The target is the nucleotidyltransferase domain-containing protein from Bacteria.

Target sequence: MTAPVKQIDIKPEELQAVRKILEKHVPEFDVCAFGSRVQWKASRTSDLDLVVMTDKPLSLLQLIDLKEDFSNSDLSFKVDLVDWGATSENFKKIIEKQAVLIHKGNSK

Starting nanobody, with residues counted sequentially from the first one shown: DVQLQASGGGSVQAGGSLRLSCVASQNLSIRFFLGWYRQVPGSQRERVALINNGQKDYAGSVEGRFTISRDNAKNSIYLQMNNLKPEDSAVYYCRALYSRSYWGQGTQVTVSS

Modelled complex:
């Protein structure tokens, strides 16, 4: 049985807060969660692992502004951001096996 | 927790140079955003220079005059400031950002005309 678990192990209000920050900074990109919060191995203090599904790496300014808003948020966990376009092929394979879409990019 | 110690400020004439240093209490991974910020009393702190994984960015007002660099062996970042102008006068702060933000105490730079 390989039925995927598509839900993410965070509270609905936390997911809303995350999506609001993502829409502000990277509205054009799909963003997926991976790691312990999608594999149901998270503790209360586990980071939320996110990957921005870029073709080319985000600019330094885009990435730091995004990280700053997460750092200043009231979330109970820290957010660890991965840039798909700057990620190794081996790590991409790991992410793809577990990725859960949490923000849909507004592209054509 | 990370502690940051900034130093190297001082007074110089316009056109002069200064080098700021910031030493971290521990090794920081290349994934940290390290940077210099500055603040004039009554204004918001502004971003001056950033470095992350070898990539650098500068505020337009300092581009071509300031250079940020990192020495991993010494747990340090630097800001080389050349051709200083009176409008560069401010308190300069170093910052390390990963999931949370760590700030050094400021070092004053004063540029006289």

The structures are computed models, and the binding effects described here, though plausible, are predictions that no experiment has tested.

The first mutant changed phenylalanine 33, in CDR1 of the binder, to tyrosine. This was expected to hurt binding, so phenylalanine stayed. Phe33 had lain against the target's Leu60, Leu63, Ile64 and Lys67, a largely greasy patch. The model gave no reliable placement for Tyr33. A likely reason for the loss is that tyrosine brings a polar hydroxyl to a surface that offers mostly hydrocarbon.

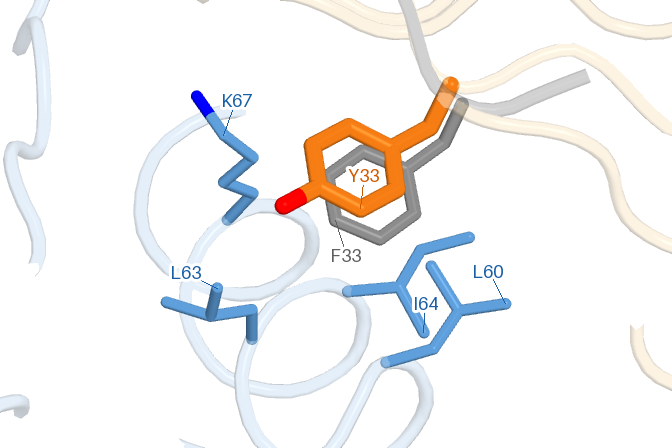
Close-up of phenylalanine 33 to tyrosine, with the old side chain in gray, the new one in orange and the target's Leu60, Leu63, Ile64 and Lys67 in blue. Here and below, any dashes link polar atoms that lie close in one sampled model; only those that persist from model to model count as bonds in the text.

The second mutant carried two mutations in CDR3, serine 99 to valine and serine 101 to tyrosine. Together they were predicted to be deleterious, and neither was kept. Ser99 had rested on the target's Lys78, while Ser101 had only grazed its Ser71. Neither new side chain could be placed with confidence. Both replacements are bulkier than serine, which may have disturbed this edge, but the pair does not show which one did the harm.

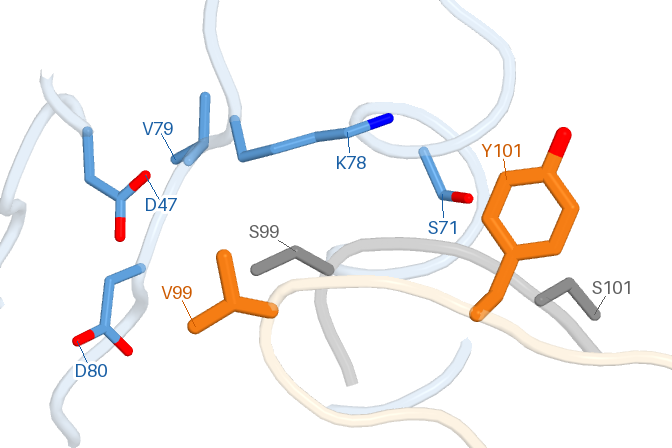
Close-up of serine 99 to valine and serine 101 to tyrosine, near the target's Asp47, Ser71, Lys78, Val79 and Asp80.

The third mutant returned to position 33 and changed phenylalanine to tryptophan. The modelled interface deteriorated, and Phe33 was retained. The original ring had touched Leu60, Leu63, Ile64 and Lys67 of the target; the position of Trp33 was left uncertain. Tryptophan is nonpolar over most of its surface but larger than phenylalanine, so size is a plausible problem here.

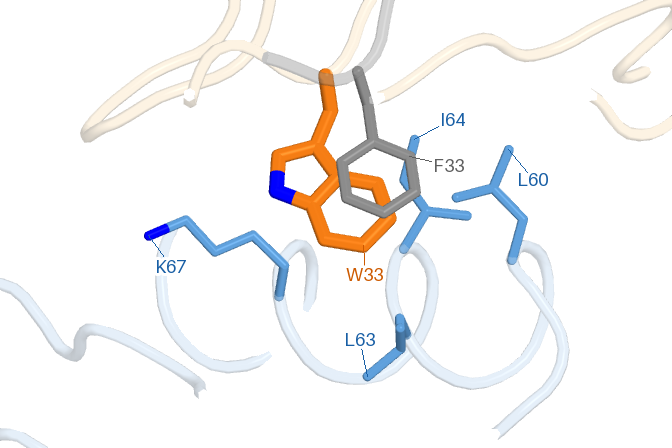
Close-up of phenylalanine 33 to tryptophan, with the target's Leu60, Leu63, Ile64 and Lys67.

Another mutant paired leucine 97 to tryptophan with serine 99 to alanine, both in CDR3. The combination was expected to reduce affinity, and the best design so far was still the starting one. Leu97 had been in contact with the target's Ile64 and Lys67, and Ser99 with its Lys78. The model was unsure where either replacement would sit. The much larger tryptophan may have fitted poorly, though the loss cannot be assigned to one mutation.

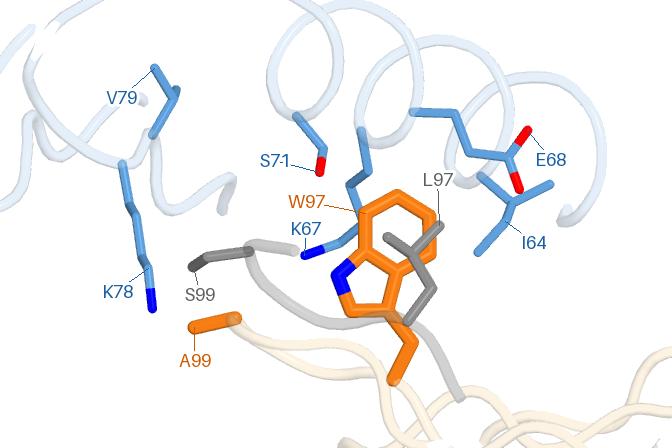
Close-up of leucine 97 to tryptophan and serine 99 to alanine, near the target's Ile64, Lys67, Glu68, Ser71, Lys78 and Val79.

In CDR2, asparagine 52 was then changed to histidine. The mutation was predicted to be neutral and was not carried forward. Asn52 had touched only the target's Leu60, and His52 had no dependable placement. One polar side chain replaced another beside a leucine, which may be why little was expected to change.

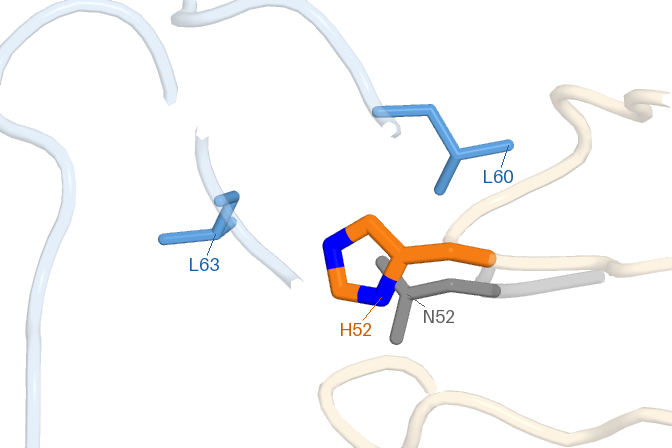
Close-up of asparagine 52 to histidine, with the target's Leu60 and Leu63.

The next mutant changed tyrosine 98, in CDR3, to asparagine. Its predicted effect was also close to nil, and tyrosine stayed. That is surprising from the contacts alone: Tyr98 had made a hydrogen bond to the target's Lys67 through its backbone and another hydrogen bond to Asp80, whereas Asn98 kept only a slight touch on Lys67. The contacts do not explain why losing so much appeared to cost so little.

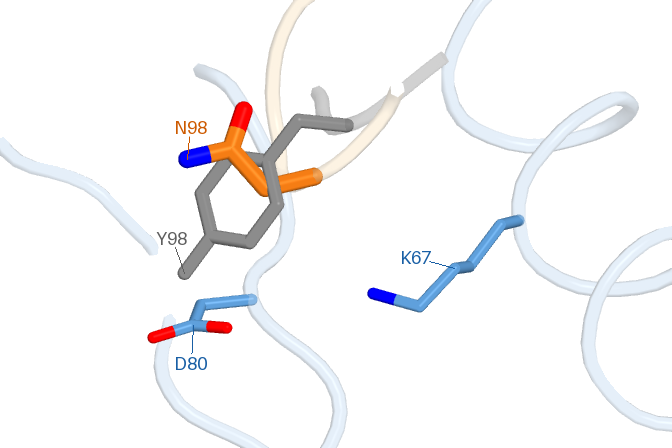
Close-up of tyrosine 98 to asparagine, with the target's Lys67 and Asp80.

Phenylalanine 33 was next changed to alanine. This mutant was expected to bind about as well as the best design so far, which remained unchanged. Ala33 kept contact with the target's Ile64 but gave up Leu60, Leu63 and Lys67. Elsewhere, the binder's Leu50 lost its contact with Ile64, while the backbone of Arg31 gained a hydrogen bond to Lys67. That new bond may have partly offset the lost nonpolar contact.

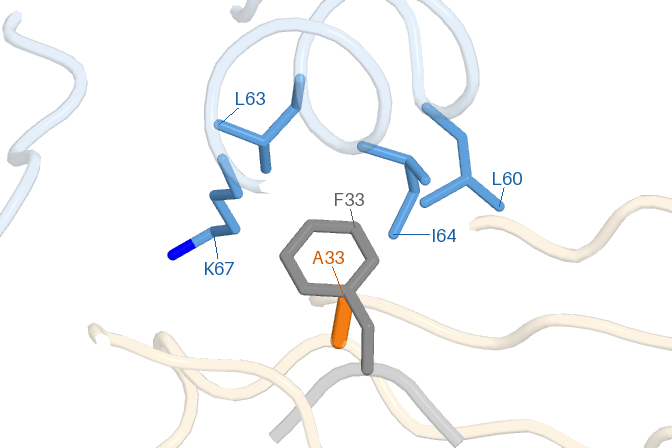
Close-up of phenylalanine 33 to alanine, with the target's Leu60, Leu63, Ile64 and Lys67.

Leucine 50, in CDR2, was changed to tyrosine. The mutation was predicted to be deleterious, so leucine was kept. Leu50 had matched like with like, its aliphatic side chain resting against the target's Leu60 and Ile64. No trustworthy position emerged for Tyr50. Its larger, partly polar side chain probably suits this greasy spot less well.

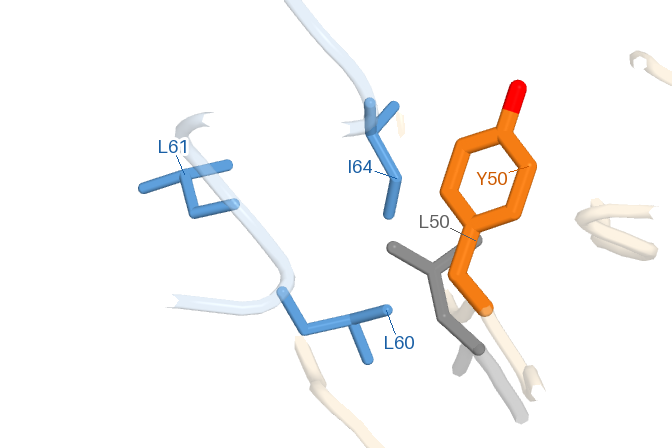
Close-up of leucine 50 to tyrosine, with the target's Leu60, Leu61 and Ile64.

Arginine 95, at the start of CDR3, was changed to tyrosine. This was expected to enhance affinity, and Tyr95 became part of the best design so far. Arg95 had formed a salt bridge with the target's Glu68; Tyr95 formed a hydrogen bond to the same residue. The binder's Arg47, which already paired with Asp65 and Glu68, also gained contact with Ile64. Because Arg47 still supplied a positive charge, a second one at position 95 may have been dispensable.

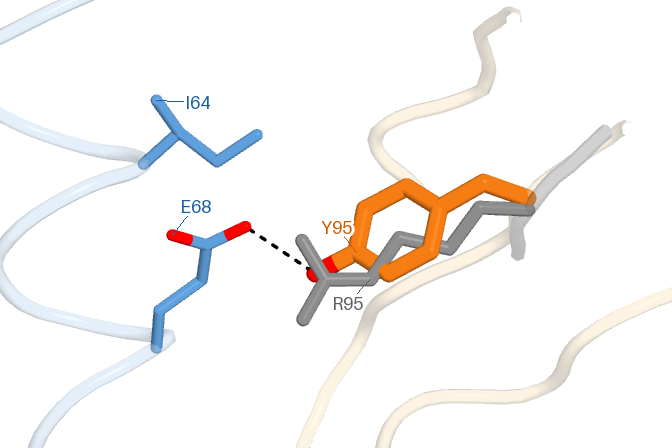
Close-up of arginine 95 to tyrosine, with the target's Ile64 and Glu68.

Starting from that design, one mutant combined phenylalanine 33 to arginine with tyrosine 95 to alanine. The modelled interface deteriorated severely, and both mutations were dropped. Phe33 had covered Leu60, Leu63, Ile64 and Lys67 of the target, and Tyr95 had bonded to Glu68. Neither substitute had a confident position. Arginine would put a charge on a mostly greasy patch, and alanine's side chain cannot hydrogen-bond to Glu68; either could have contributed, and the pair does not separate them.

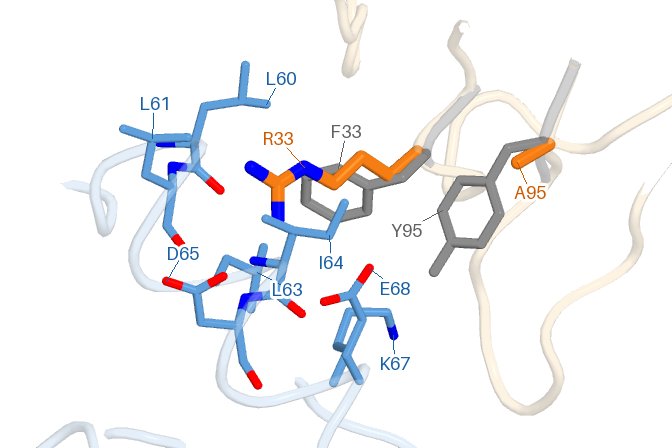
Phenylalanine 33 to arginine and tyrosine 95 to alanine, laid onto the earlier design's pose, with the target's Leu60, Leu61, Leu63, Ile64, Asp65, Lys67 and Glu68.

Leucine 97 was then changed to arginine, this time alone. The mutation was expected to hurt binding badly, and Leu97 stayed. It had been nestled against the target's Ile64, Lys67 and Glu68, and the model could not settle on a location for Arg97. Glu68 might have welcomed a positive charge, but Lys67 would repel it and Ile64 offers it nothing polar, which probably outweighed any gain.

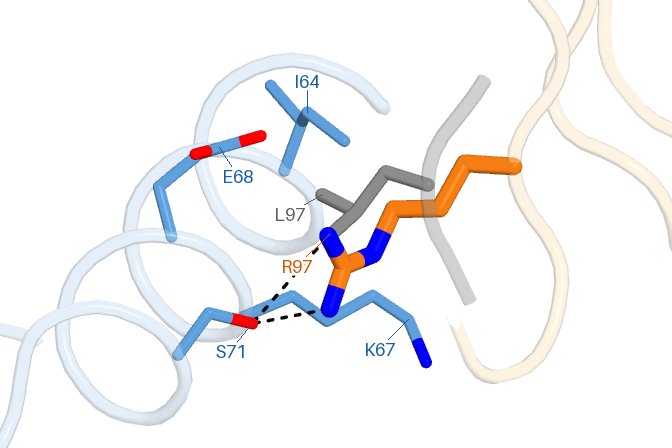
Close-up of leucine 97 to arginine, with the target's Ile64, Lys67, Glu68 and Ser71.

The following mutant changed serine 99 to threonine. It was predicted to be beneficial, and Thr99 joined Tyr95 in the best design so far. The new residue stayed against the target's Lys78 and gained a backbone hydrogen bond to Ser71. Nearby, the side chain of Arg31 now bonded to the backbone of Leu81, and Tyr98 to Asp80. Threonine keeps serine's hydroxyl and adds a methyl group, a small increase in surface that may have helped.

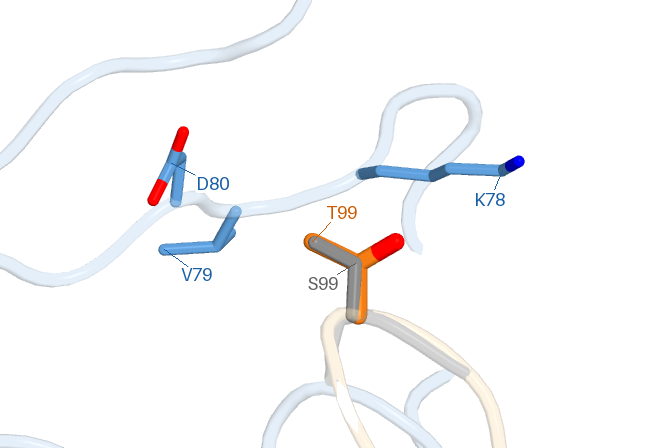
Close-up of serine 99 to threonine, with the target's Lys78, Val79 and Asp80.

Serine 101 was changed to glycine. The expected effect was neutral, and serine was kept. Ser101 had only brushed the target's Ser71, whereas Gly101 made a backbone hydrogen bond to it. Against that, the binder's Arg31 lost both a salt bridge with Asp80 and its bond to the backbone of Leu81. These gains and losses may roughly have cancelled.

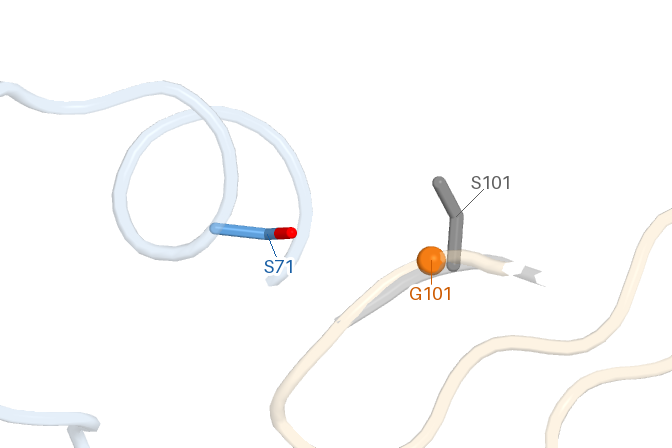
Close-up of serine 101 to glycine, with the target's Ser71.

Position 52 came up again, with asparagine changed to tyrosine. The modelled interface improved, and Tyr52 was carried forward alongside Tyr95 and Thr99. Asn52 had touched Leu60 alone; Tyr52 covered both Leu60 and Leu63 of the target. Arg31 lost its bond to the backbone of Leu81, evidently an affordable price. The likely gain is the broad aromatic surface that tyrosine offers to two leucines.

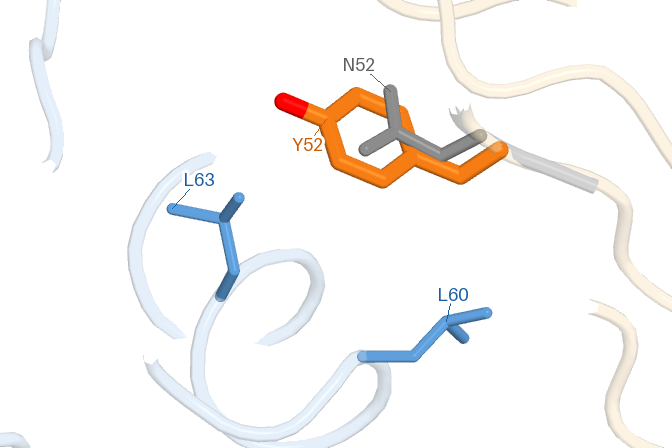
Close-up of asparagine 52 to tyrosine, with the target's Leu60 and Leu63.

The new Tyr52 was then changed to threonine. This mutant was expected to lose a great deal of affinity, so tyrosine remained. Thr52 still touched the target's Leu60 but no longer reached Leu63. Threonine has far less nonpolar surface than tyrosine, which fits the direction of the change, although one lost contact hardly accounts for its size.

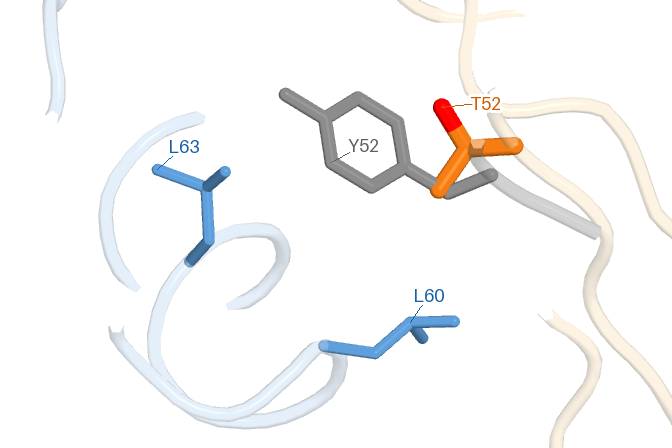
Close-up of tyrosine 52 to threonine, with the target's Leu60 and Leu63.

Isoleucine 30, in CDR1, was changed to phenylalanine. The mutation was predicted to make no real difference, and isoleucine stayed. Neither side chain had a lasting contact with the target, so the extra aromatic surface probably had nothing to act on.

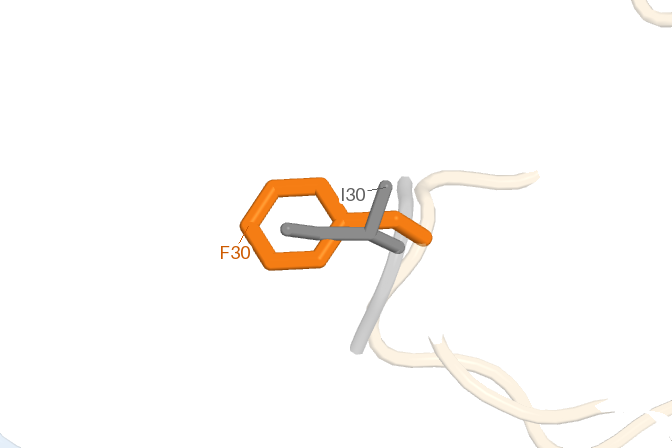
Close-up of isoleucine 30 to phenylalanine, where no target residue lies close enough to be drawn.

Serine 101 to glycine was tried again, now in the design carrying Tyr52, Tyr95 and Thr99. It was once more expected to be neutral, and Ser101 was retained. In this background, serine and glycine alike made a backbone hydrogen bond to the target's Ser71. Since that bond does not come from the side chain, removing the side chain plausibly mattered little.

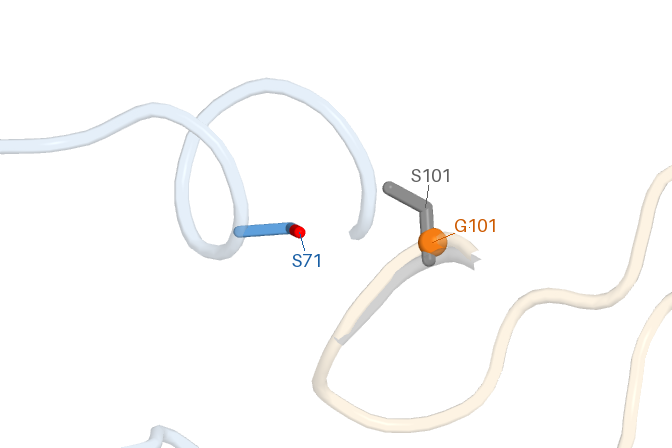
Close-up of serine 101 to glycine, with the target's Ser71.

One mutant then joined aspartate 57 to serine, in CDR2, with leucine 97 to isoleucine, in CDR3. The pair was expected to enhance affinity, and both mutations entered the best design so far. Asp57 had touched the target's Leu60 and Leu61, while Ser57 kept only Leu60. Ile97 preserved Leu97's contacts with Ile64, Lys67 and Glu68. Serine removes a charge from beside a leucine, which may have helped, but the benefit cannot be divided between the two.

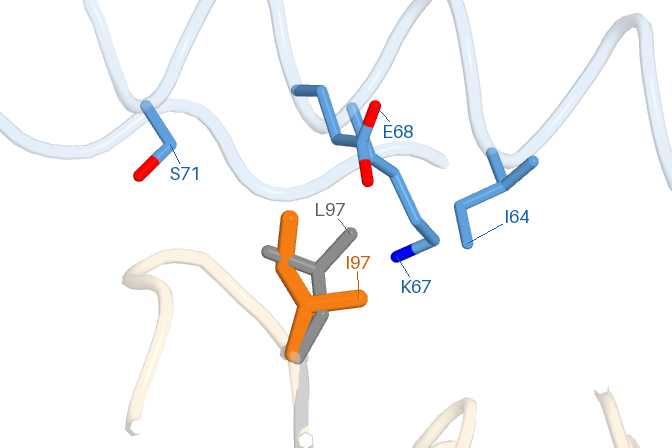
Close-up of leucine 97 to isoleucine, with the target's Ile64, Lys67, Glu68 and Ser71.

A further mutant combined tyrosine 95 to leucine with serine 101 to threonine. It was predicted to be strongly deleterious, and neither mutation was kept. Tyr95 had both hydrogen-bonded to the target's Glu68 and rested against it, while the backbone of Ser101 had bonded to Ser71. Neither replacement was confidently placed. Leucine's side chain cannot form a hydrogen bond with Glu68, a likely part of the loss, but the contribution of Thr101 is unknown.

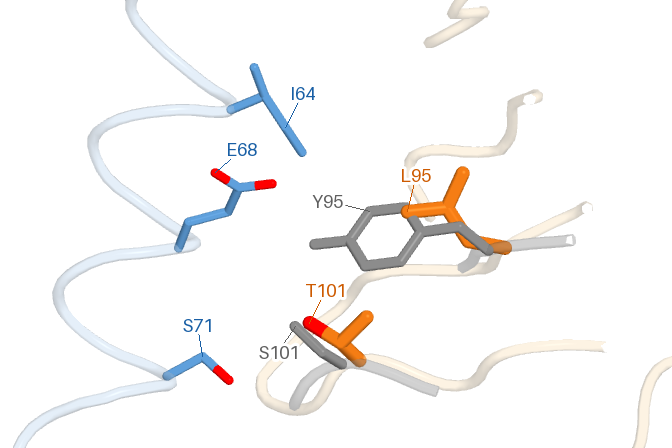
Close-up of tyrosine 95 to leucine and serine 101 to threonine, with the target's Ile64, Glu68 and Ser71.

The overall best design therefore carried five mutations: asparagine 52 to tyrosine, aspartate 57 to serine, arginine 95 to tyrosine, leucine 97 to isoleucine and serine 99 to threonine. It was predicted to bind far better than the starting nanobody, through an interface modelled with confidence.

Final nanobody sequence: DVQLQASGGGSVQAGGSLRLSCVASQNLSIRFFLGWYRQVPGSQRERVALIYNGQKSYAGSVEGRFTISRDNAKNSIYLQMNNLKPEDSAVYYCYAIYTRSYWGQGTQVTVSS

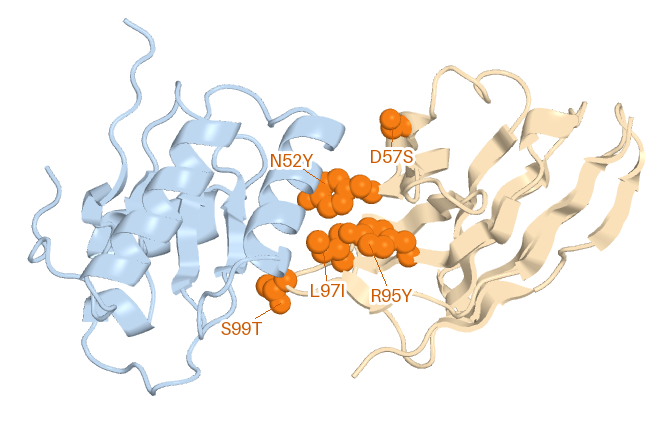
The whole final complex, with the target in pale blue, the binder in pale orange and the side chains that differ from the start shown as orange spheres.

What this target appears to want, according to the predictions, is a nonpolar center with well-chosen polar contacts around it. The center faces the target's Leu60, Leu63 and Ile64. There the predictions favored leucine at binder position 50 over tyrosine, and tyrosine at 52 over asparagine or the much poorer threonine. Position 33 suited phenylalanine; alanine was tolerated in the starting design, but tyrosine and tryptophan were not, so adding bulk or polarity there looks riskier than trimming. Position 97 favored a compact aliphatic side chain. Arginine was expected to be very costly there, and tryptophan appeared only in a losing pair. Isoleucine came in with serine 57, so neither has been shown to help by itself.

Around that center, Glu68 is the main polar anchor. Arg47, never mutated, was modelled in a salt bridge with both Asp65 and Glu68, which makes it a sensible residue to keep. Tyrosine at 95 was favored over arginine, while alanine and leucine there appeared only in pairs that fared very badly. At the edge near Lys78, threonine 99 was favored over serine. Position 101 accepted serine or glycine, consistent with a contact made by the backbone; larger residues there were tried only within losing pairs. Tyr98 makes several modelled contacts, yet asparagine looked neutral in the starting design, so its importance remains open. Position 30 offered no contact to build on. Overall, the predictions favor filling the leucine and isoleucine patch with side chains of the right size, keeping a polar partner for Glu68, and avoiding added positive charge beside Ile64 and Lys67.